Substitutions in an antibody Fv against a GntR-type helix-turn-helix protein

The binder covers the N-terminus, first helix and a neighbouring helix end and loop of an HTH gntR-type domain-containing protein from Bacilli, a surface mixing charged and hydrophobic side chains. Every structure and outcome here is computed, with nothing measured experimentally.

Target: MKKYELISEEIRKRIGTAYYPEDQPIPDENSLAAEFQCSRMTMKRALDLLVAEGLLFRKKEATVHLL

Starting Fv: VH: EVQLLESGGDLIQPGGSLRLSCAASGVTLSSYGMSWVRQAPGKGLEWVSIIYPGGTIAYADSVKGRFTISRDNSKNTLYLQMHSLRAEDTAVYYCARGKRFSEMDVWGKGTTVTVSS VL: DIVMTQSPSFLSASVGDRVTITCRASQGIDIELAWYQQKPGKAPKLLIQAASILQSGVPSRFSGSGSGTEFTLTISSLQPEDFATYYCQQDDETPWTFGQGTKVEIK

The predicted pose of the binder on its target:
């Protein structure tokens, strides 16, 4: 399993288990890349999977939000 | 400071079962990716398994279906449940904290598992 | 599985020498490579992440480079405390795999 697929699964589980508080935004792409200690491109690929699934959406720049 | 202490290593016969524990202090385990890595006598390192904060798990193919990683957040303890042990599972088993998702920056001292007939 | 091959497996050197260890991946892994140092009877210690990023507290004589399939660890001036076994590890695809190790000994 590719690293970005594992990261995507981890964030999906965080969303599904309310690891991220419902009334707070999730960290942005740069903050998540720093947290996961991966390249920004790896994090972007992971988040793009979740955007395609309808769990997240992107605003301008590198910010991501729960739907 | 952050410390990891493994326990539960033993001498066991092939086919046996064993549970390893890793007690953590100075860190909340549930905030980090936590791994097991093993080293057979006189051999190199072999990654075994990882569990991430959200509960994502991965295993090496050599242990898949026989080993189960888990954690107990109330005890701040990581576990490796081993079943169907084989001679090739003989190793020192290390508990390691990931820098969130990959690199292991804190290691325990290891616990020794010997599988011998 | 991604096979990681280190060379040399064994190296004899003197204090002050420049030492280079090579790690080759069986497929492209971008920069998803770490280096570890292990002394006898001790757990491994992380030296370098993402091919080239030096860990806090690691001496500046250590450096890493490479991408894709070819990577190097360099010790610019070997010190007595640097005699150890060194491992590369890929974390681009599970199972995460280590090289076989390079043992650095005193000449």
């Amino acid at each position: 399993m590719k690293k970005y697929e594992l990261i995507s699964e981890e964030i999906r589980k965080r969303i599904g288990t309310a690891y991220y508080p419902e009334d707070q935004p999730i960290p942005d792409e740069n903050s998540l890349a720093a947290e996961f200690q991966c390249s920004r491109m790896t994090m972007k690929r992971a988040l793009d999977l979740l955007v395609a699934e309808g769990l997240l959406f992107r605003k301008k720049e590198a910010t991501v939000h729960l739907l | 400071e952050v410390q990891l202490l493994e326990s539960g290593g033993d001498l066991i016969q092939p086919g046996g079962s064993l549970r390893l524990s890793c007690a953590a202090s100075g860190v909340t385990l549930s905030s980090y990716g936590m791994s097991w890595v093993r080293q057979a006598p006189g051999k190199g390192l072999e990654w075994v398994s990882i569990i991430y904060p959200g509960g994502t798990i991965a295993y090496a193919d050599s242990v898949k279906g026989r080993f189960t990683i888990s954690r107990d957040n109330s005890k701040n303890t990581l576990y490796l449940q081993m079943h169907s042990l084989r001679a090739e599972d003989t190793a020192v088993y290390y508990c390691a904290r990931g820098k969130r998702f990959s690199e292991m920056d804190v290691w325990g001292k290891g616990t020794t598992v010997t599988v011998s007939s | 599985d991604i096979v990681m091959t280190q060379s040399p497996s064994f190296l004899s050197a003197s204090v002050g020498d420049r030492v280079t260890i090579t790690c080759r991946a069986s497929q492209g892994i971008d920069i998803e490579l770490a280096w570890y140092q292990q002394k006898p009877g001790k757990a491994p210690k992380l030296l370098i992440q993402a091919a080239s990023i030096l860990q806090s507290g690691v001496p500046s004589r250590f450096s890493g480079s490479g991408s894709g399939t070819e990577f190097t660890l360099t010790i610019s001036s070997l010190q007595p405390e640097d005699f150890a076994t060194y491992y590369c590890q890929q974390d681009d695809e599970t199972p995460w795999t280590f090289g076989q190790g390079t043992k650095v000994e005193i000449k």

Numbering is sequential along each chain. Binder residues are marked VH or VL, and unmarked residues are the target's. Each variant is built on and compared with the template, the best design so far.

1. Problem: Do asparagine in place of VH Ser102 and proline in place of VL Thr94 disrupt association? Solution: No, predicted association is essentially unaffected, and the template stays. The serine only grazes Lys3 and Gln37, and asparagine holds no contact. Proline, lacking a backbone NH, loses the threonine's hydrogen bonds to Met1. VH Tyr52 gains packing on Leu6, which may compensate.

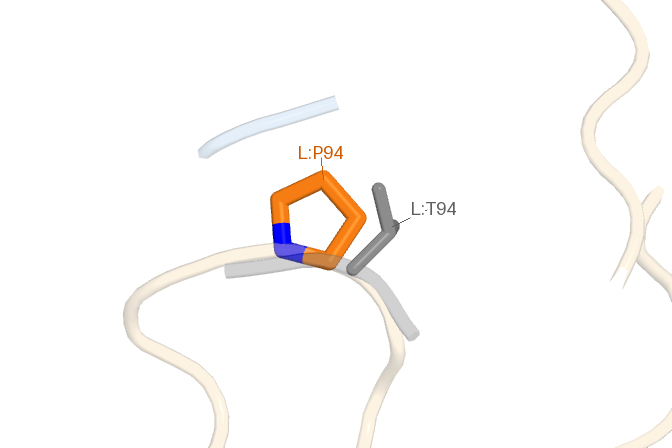
Proline in place of VL Thr94, old binder overlaid on the new pose, with no target residue in range; close-ups show old side chains gray, new ones orange and target residues blue. The close-ups each come from a single predicted structure, whose polar contacts are dashed; the text counts only contacts that most of the models share.

2. Problem: Are phenylalanines in place of VH Tyr52 and VH Gly54 an upgrade for binding? Solution: Yes, they are a predicted upgrade, and both enter the template. In CDR-H2, VH Phe52 packs on Glu10 as tyrosine did. VH Phe54 keeps the backbone hydrogen bond to Glu10 and adds packing on Glu10, Lys13, Arg14 and Tyr19. Covering these long side chains with a ring plausibly helps, though neither substitution is isolated.

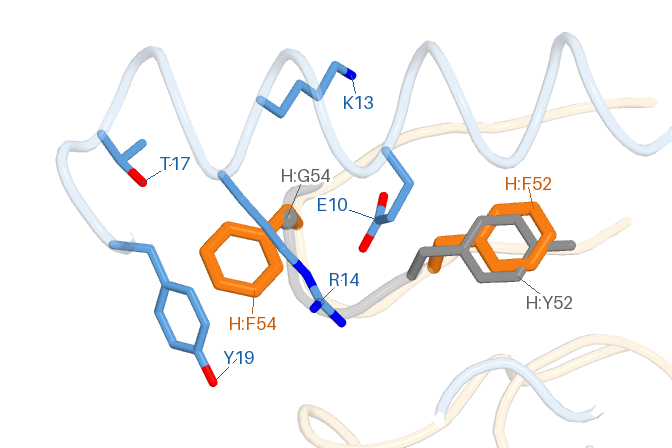
Phenylalanines in place of VH Tyr52 and VH Gly54, near Glu10, Lys13, Arg14 and Tyr19.

3. Problem: Do methionine in place of VH Phe52 and tyrosine in place of VH Phe101 improve recognition? Solution: No, modelled recognition is about the same, and neither is kept. In CDR-H3, tyrosine retains packing on Lys3, Leu6 and Ile7 but loses Phe36. Methionine reaches Phe36 while still touching Glu10, so the changes may cancel.

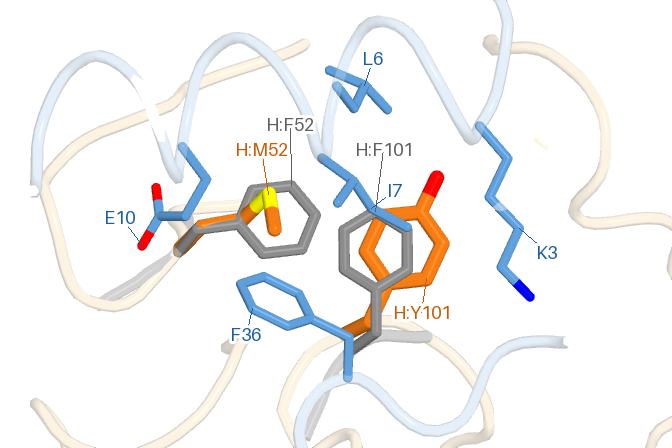
Methionine in place of VH Phe52 and tyrosine in place of VH Phe101, near Leu6, Ile7, Glu10 and Phe36.

4. Problem: True or false: asparagines in place of VH Phe52 and VH Thr56 weaken binding. Solution: True, predicted binding weakens, and the template stands. No reliable pose emerges. The template's ring packs on Glu10, while its threonine packs on Glu9 and hydrogen-bonds to Glu10. Asparagine offers less nonpolar surface and different hydrogen-bond geometry, so either substitution could be responsible.

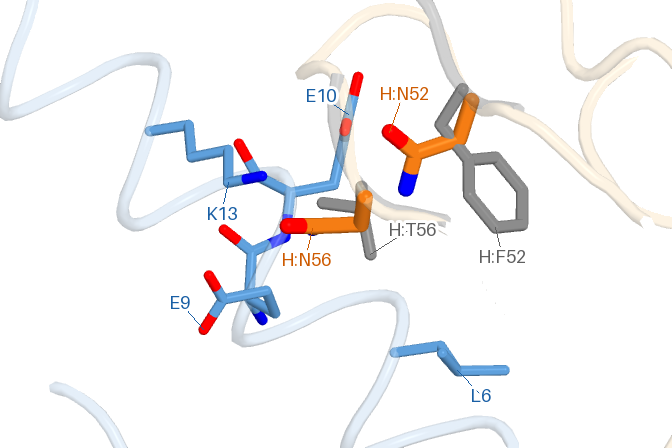
Asparagines in place of VH Phe52 and VH Thr56, overlaid on the template's pose near Glu9 and Glu10.

5. Problem: Does the variant with lysine in place of VH Phe52 and aspartate in place of VL Glu32 outperform the template? Solution: No, it is predicted to underperform and is dropped. Its placement is uncertain. In CDR-L1, the glutamate forms a salt bridge with Lys3 and a hydrogen bond with Thr42, which the shorter aspartate may struggle to reach. Alternatively, lysine may replace the ring on Glu10 poorly.

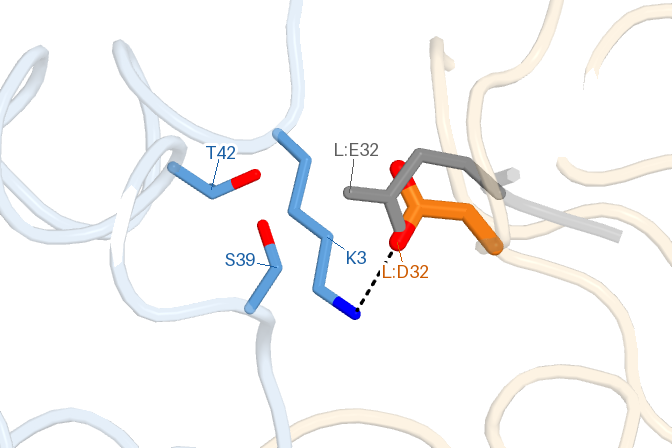
Aspartate in place of VL Glu32, near Lys3, Ser39 and Thr42.

6. Problem: Do tyrosine in place of VH Phe52 and serine in place of VL Glu93 leave affinity intact? Solution: No, predicted affinity drops, and both are discarded. The variant has no trustworthy pose. In CDR-L3, the glutamate packs and pairs with Lys2, and serine may be too small to stand in. The tyrosine restores a starting residue, but its effect here cannot be separated.

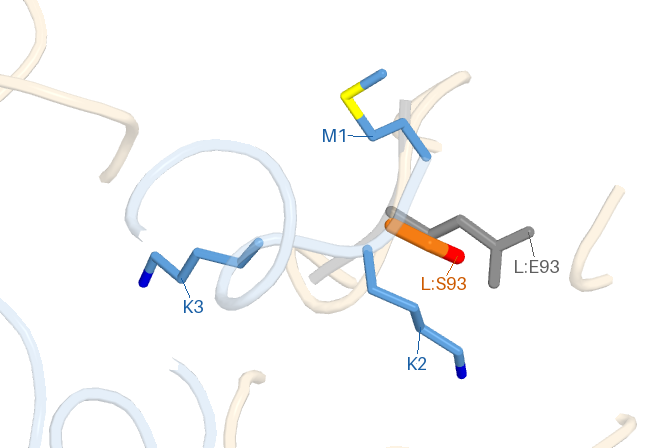
Serine in place of VL Glu93, near Met1, Lys2 and Lys3.

7. Problem: Does asparagine in place of VH Gly55 disrupt association? Solution: No, computed association is much the same, so glycine stays. Both residues hydrogen-bond to Lys13 through their backbone, and the added side chain finds no partner.

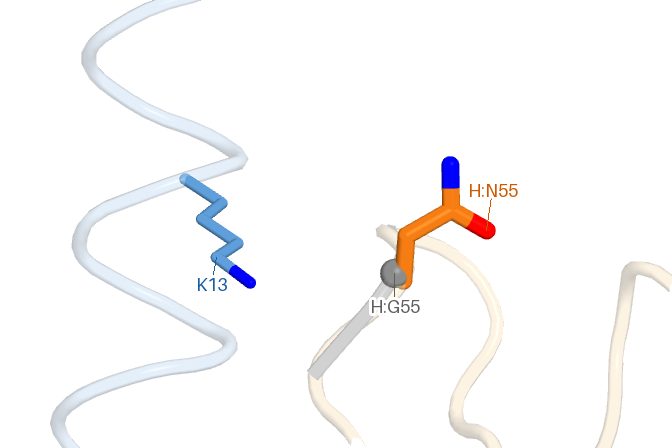
Asparagine in place of VH Gly55, beside Lys13.

8. Problem: Is tyrosine in place of VH Phe54 an upgrade for binding? Solution: No, it is a predicted sideways move and is not kept. Tyrosine preserves the backbone bond to Glu10 and the packing on Glu10, Lys13, Arg14 and Tyr19, suggesting that the ring matters and the hydroxyl adds little. The salt bridge from VL Glu93 to Lys2 disappears without evident cost.

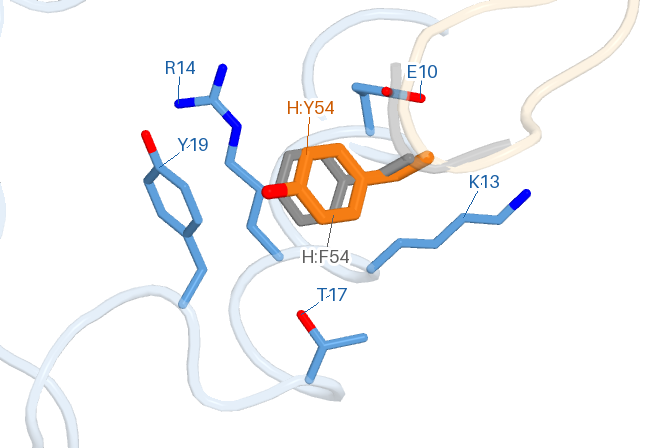
Tyrosine in place of VH Phe54, among Glu10, Lys13, Arg14 and Tyr19.

9. Problem: Does threonine in place of VL Trp96 improve recognition? Solution: Yes, predicted recognition improves greatly, and this becomes the template. The CDR-L3 tryptophan packs on Leu6, whereas threonine has no lasting contact. The binder shifts: VH Phe52 leaves Glu10, VH Phe54 leaves Lys13, and both settle on Leu6, while the VH Gly33 backbone bonds to Gln37. The bulky indole probably obstructed this seating.

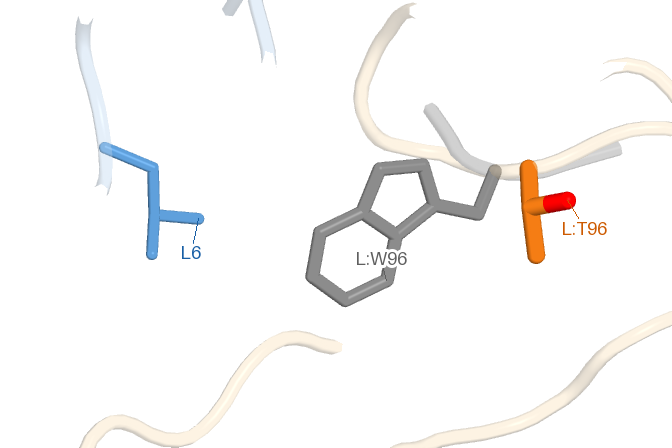
Threonine in place of VL Trp96, near Leu6.

10. Problem: True or false: lysine in place of VH Gly55 and leucine in place of VH Arg100 weaken binding. Solution: True, predicted binding becomes far weaker, and neither is kept. Neither glycine nor lysine steadily touches the target. Leucine removes a positive charge near Lys3, seemingly a benefit, but only brushes Gln37, Cys38 and Ser39. The VH Gly98 backbone loses its bond to Gln37, which may contribute.

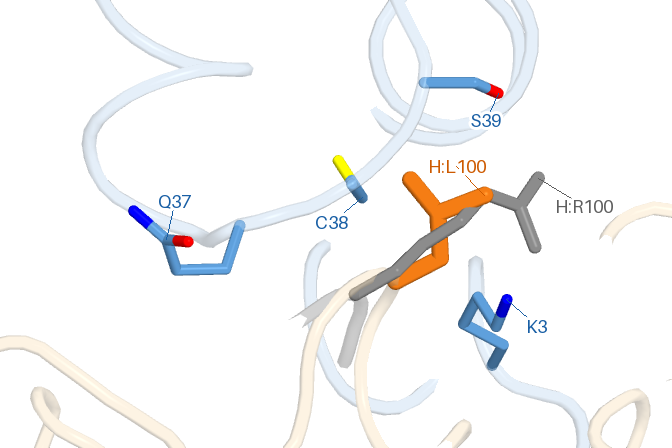
Leucine in place of VH Arg100, near Lys3, Gln37, Cys38 and Ser39.

11. Problem: Does the variant with serine in place of VH Gly33 and methionine in place of VH Phe52 outperform the template? Solution: No, it is computed to underperform, and the template stays. Methionine keeps Leu6 and adds Glu10 and Phe36, but the pose shifts, returning VH Phe54 to Lys13 and Arg14. The backbone bonds from VH positions 33 and 98 to Gln37 vanish. A side chain at this CDR-H1 glycine may crowd that approach, though serine is not tested alone.

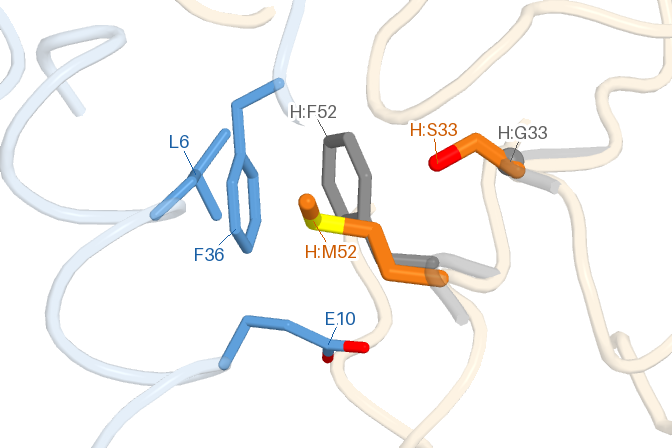
Serine in place of VH Gly33 and methionine in place of VH Phe52, old binder overlaid on the new pose, with Leu6, Glu10 and Phe36.

12. Problem: Do lysine in place of VH Gly55 and alanine in place of VH Glu103 leave affinity intact? Solution: No, predicted affinity drops sharply, and both are discarded. Neither position contacts the target steadily before or after, so the effect seems indirect, perhaps through loop shape or added positive charge. VH Gly33 and VH Gly98 lose Gln37, although VH Ser31 gains a backbone bond to it.

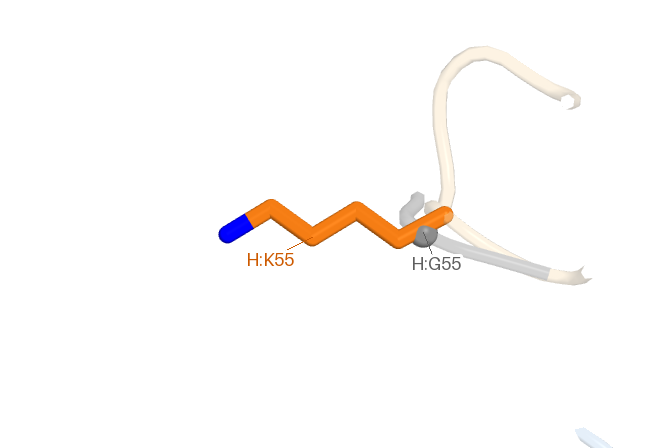
Lysine in place of VH Gly55, with no target residue close enough to draw.

13. Problem: Do leucine in place of VH Arg100 and alanine in place of VH Glu103 disrupt association? Solution: Yes, modelled association is severely disrupted, and the template stands. Alanine, like the glutamate, has no steady contact. Leucine packs on Glu35 and Phe36 in a shifted pose, where VH Gly33 loses Gln37 and VH Phe54 leaves Leu6 and Phe36. Variants 10, 12 and 13 share their substitutions pairwise, so none can be blamed individually.

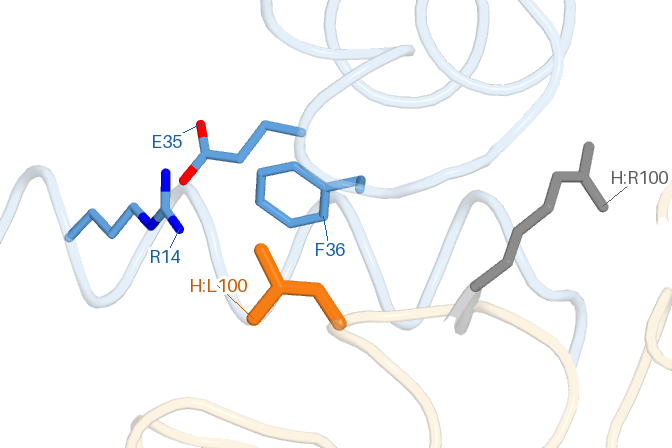
Leucine in place of VH Arg100, old binder overlaid on the new pose, near Arg14, Glu35 and Phe36.

14. Problem: Are threonine in place of VH Tyr32 and tryptophan in place of VL Glu93 an upgrade for binding? Solution: Yes, they are a predicted upgrade, and both join the template. Threonine only skims Gln37, where tyrosine packed, and VH Pro53 gains Phe36. Tryptophan packs on Met1 and Lys2 as glutamate did, perhaps covering their long side chains better. VL Asp91 loses its salt bridge with Lys3, and the contacts do not reveal which substitution helps.

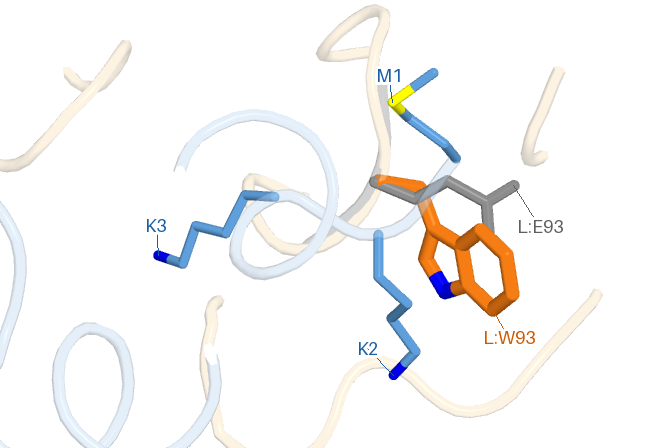
Tryptophan in place of VL Glu93, near Met1, Lys2 and Lys3.

15. Problem: Do alanine in place of VH Gly33 and leucine in place of VH Phe54 improve recognition? Solution: No, predicted recognition worsens greatly, and neither is kept. No dependable pose is found. In the template, the glycine bonds to Gln37 and the ring packs on Glu10 and Phe36, so either substitution could disturb an anchor.

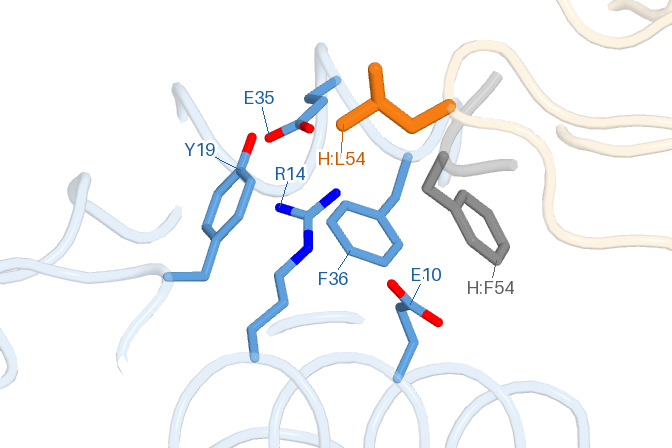
Leucine in place of VH Phe54, from the double variant overlaid on the template's pose, near Glu10 and Phe36.

16. Problem: True or false: leucine in place of VH Phe54, on its own, weakens binding. Solution: True, predicted binding is far weaker, so phenylalanine stays. The pose is again uncertain, and leucine alone suffices for a large loss. Its branched side chain probably cannot match a flat ring against Glu10 and Phe36.

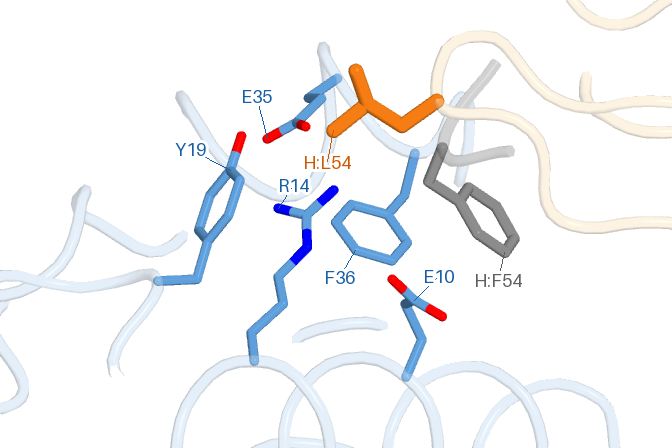
Leucine alone in place of VH Phe54, overlaid on the template's pose near Glu10, Arg14 and Phe36.

17. Problem: Does the variant with glycine in place of VH Phe54 outperform the template? Solution: No, it is predicted to underperform by far and is dropped. No convincing pose forms without a side chain to pack on Glu10 and Phe36. The starting design docks with glycine here, so the present arrangement has apparently come to depend on the ring.

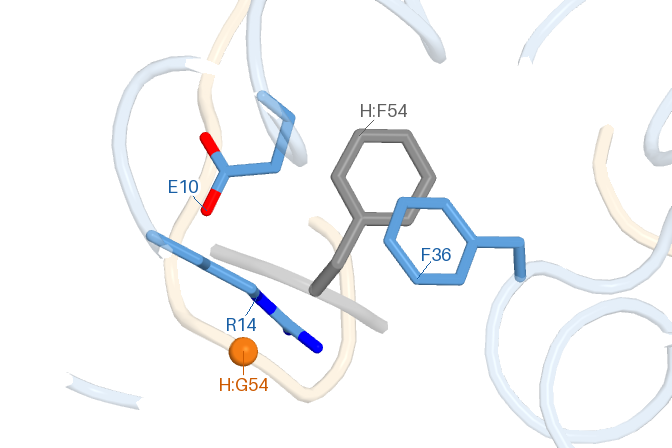
Glycine in place of VH Phe54, overlaid on the template's pose near Glu10, Arg14 and Phe36.

18. Problem: Does tyrosine in place of VL Thr94 leave affinity intact? Solution: No, predicted affinity falls steeply, and threonine stays. Tyrosine keeps the backbone bond with Met1 and adds packing on Lys3 and Leu6. However, VH Gly33 and VH Gly98 lose Gln37, and VH Pro53 loses Phe36. Bulk near Leu6 may pry VH away, as suspected for VL Trp96.

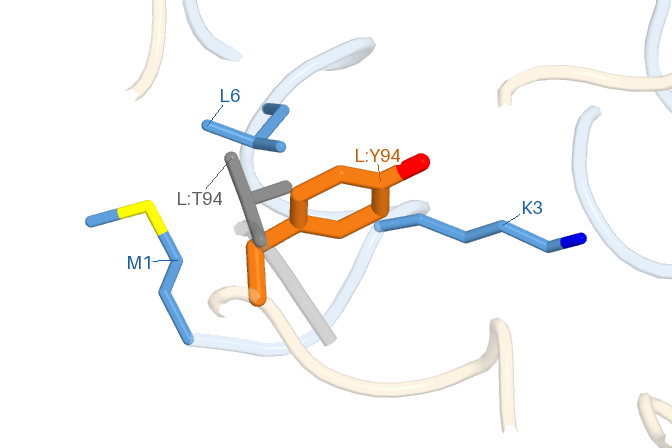
Tyrosine in place of VL Thr94, near Met1, Lys3 and Leu6.

The best design overall is variant 14, predicted to bind far better than the start, with a confidently modelled interface. It carries VH Thr32, VH Phe52, VH Phe54, VL Trp93 and VL Thr96.

Final Fv: VH: EVQLLESGGDLIQPGGSLRLSCAASGVTLSSTGMSWVRQAPGKGLEWVSIIFPFGTIAYADSVKGRFTISRDNSKNTLYLQMHSLRAEDTAVYYCARGKRFSEMDVWGKGTTVTVSS VL: DIVMTQSPSFLSASVGDRVTITCRASQGIDIELAWYQQKPGKAPKLLIQAASILQSGVPSRFSGSGSGTEFTLTISSLQPEDFATYYCQQDDWTPTTFGQGTKVEIK

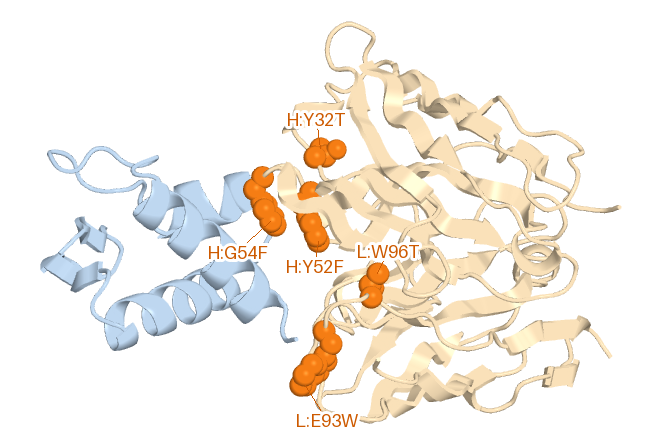
The final complex, with the target pale blue, the binder pale orange and side chains differing from the start as orange spheres.

The predictions favor an aromatic ring at VH 54 against Glu10 and Phe36, supported by hydrophobic packing from VH Phe52 on Leu6 and VH Phe101 on Lys3 and Ile7, and a hydrogen bond from VH Thr56 to Glu10. They favor backbone hydrogen bonds to Gln37 from VH Gly33 and VH Gly98, whose loss repeatedly accompanies weaker predicted binding. In the preferred model, acidic VL Glu32, VL Asp92 and VL Asp30 pair with Lys3, Lys2 and Arg45 respectively, while VL Trp93 covers Met1 and Lys2.

The predictions disfavor bulky aromatics at VL 94 and VL 96, leucine or glycine at VH 54, and paired changes among VH Gly55, VH Arg100 and VH Glu103. Extra contacts appear to help only when VH stays seated against Phe36 and Gln37.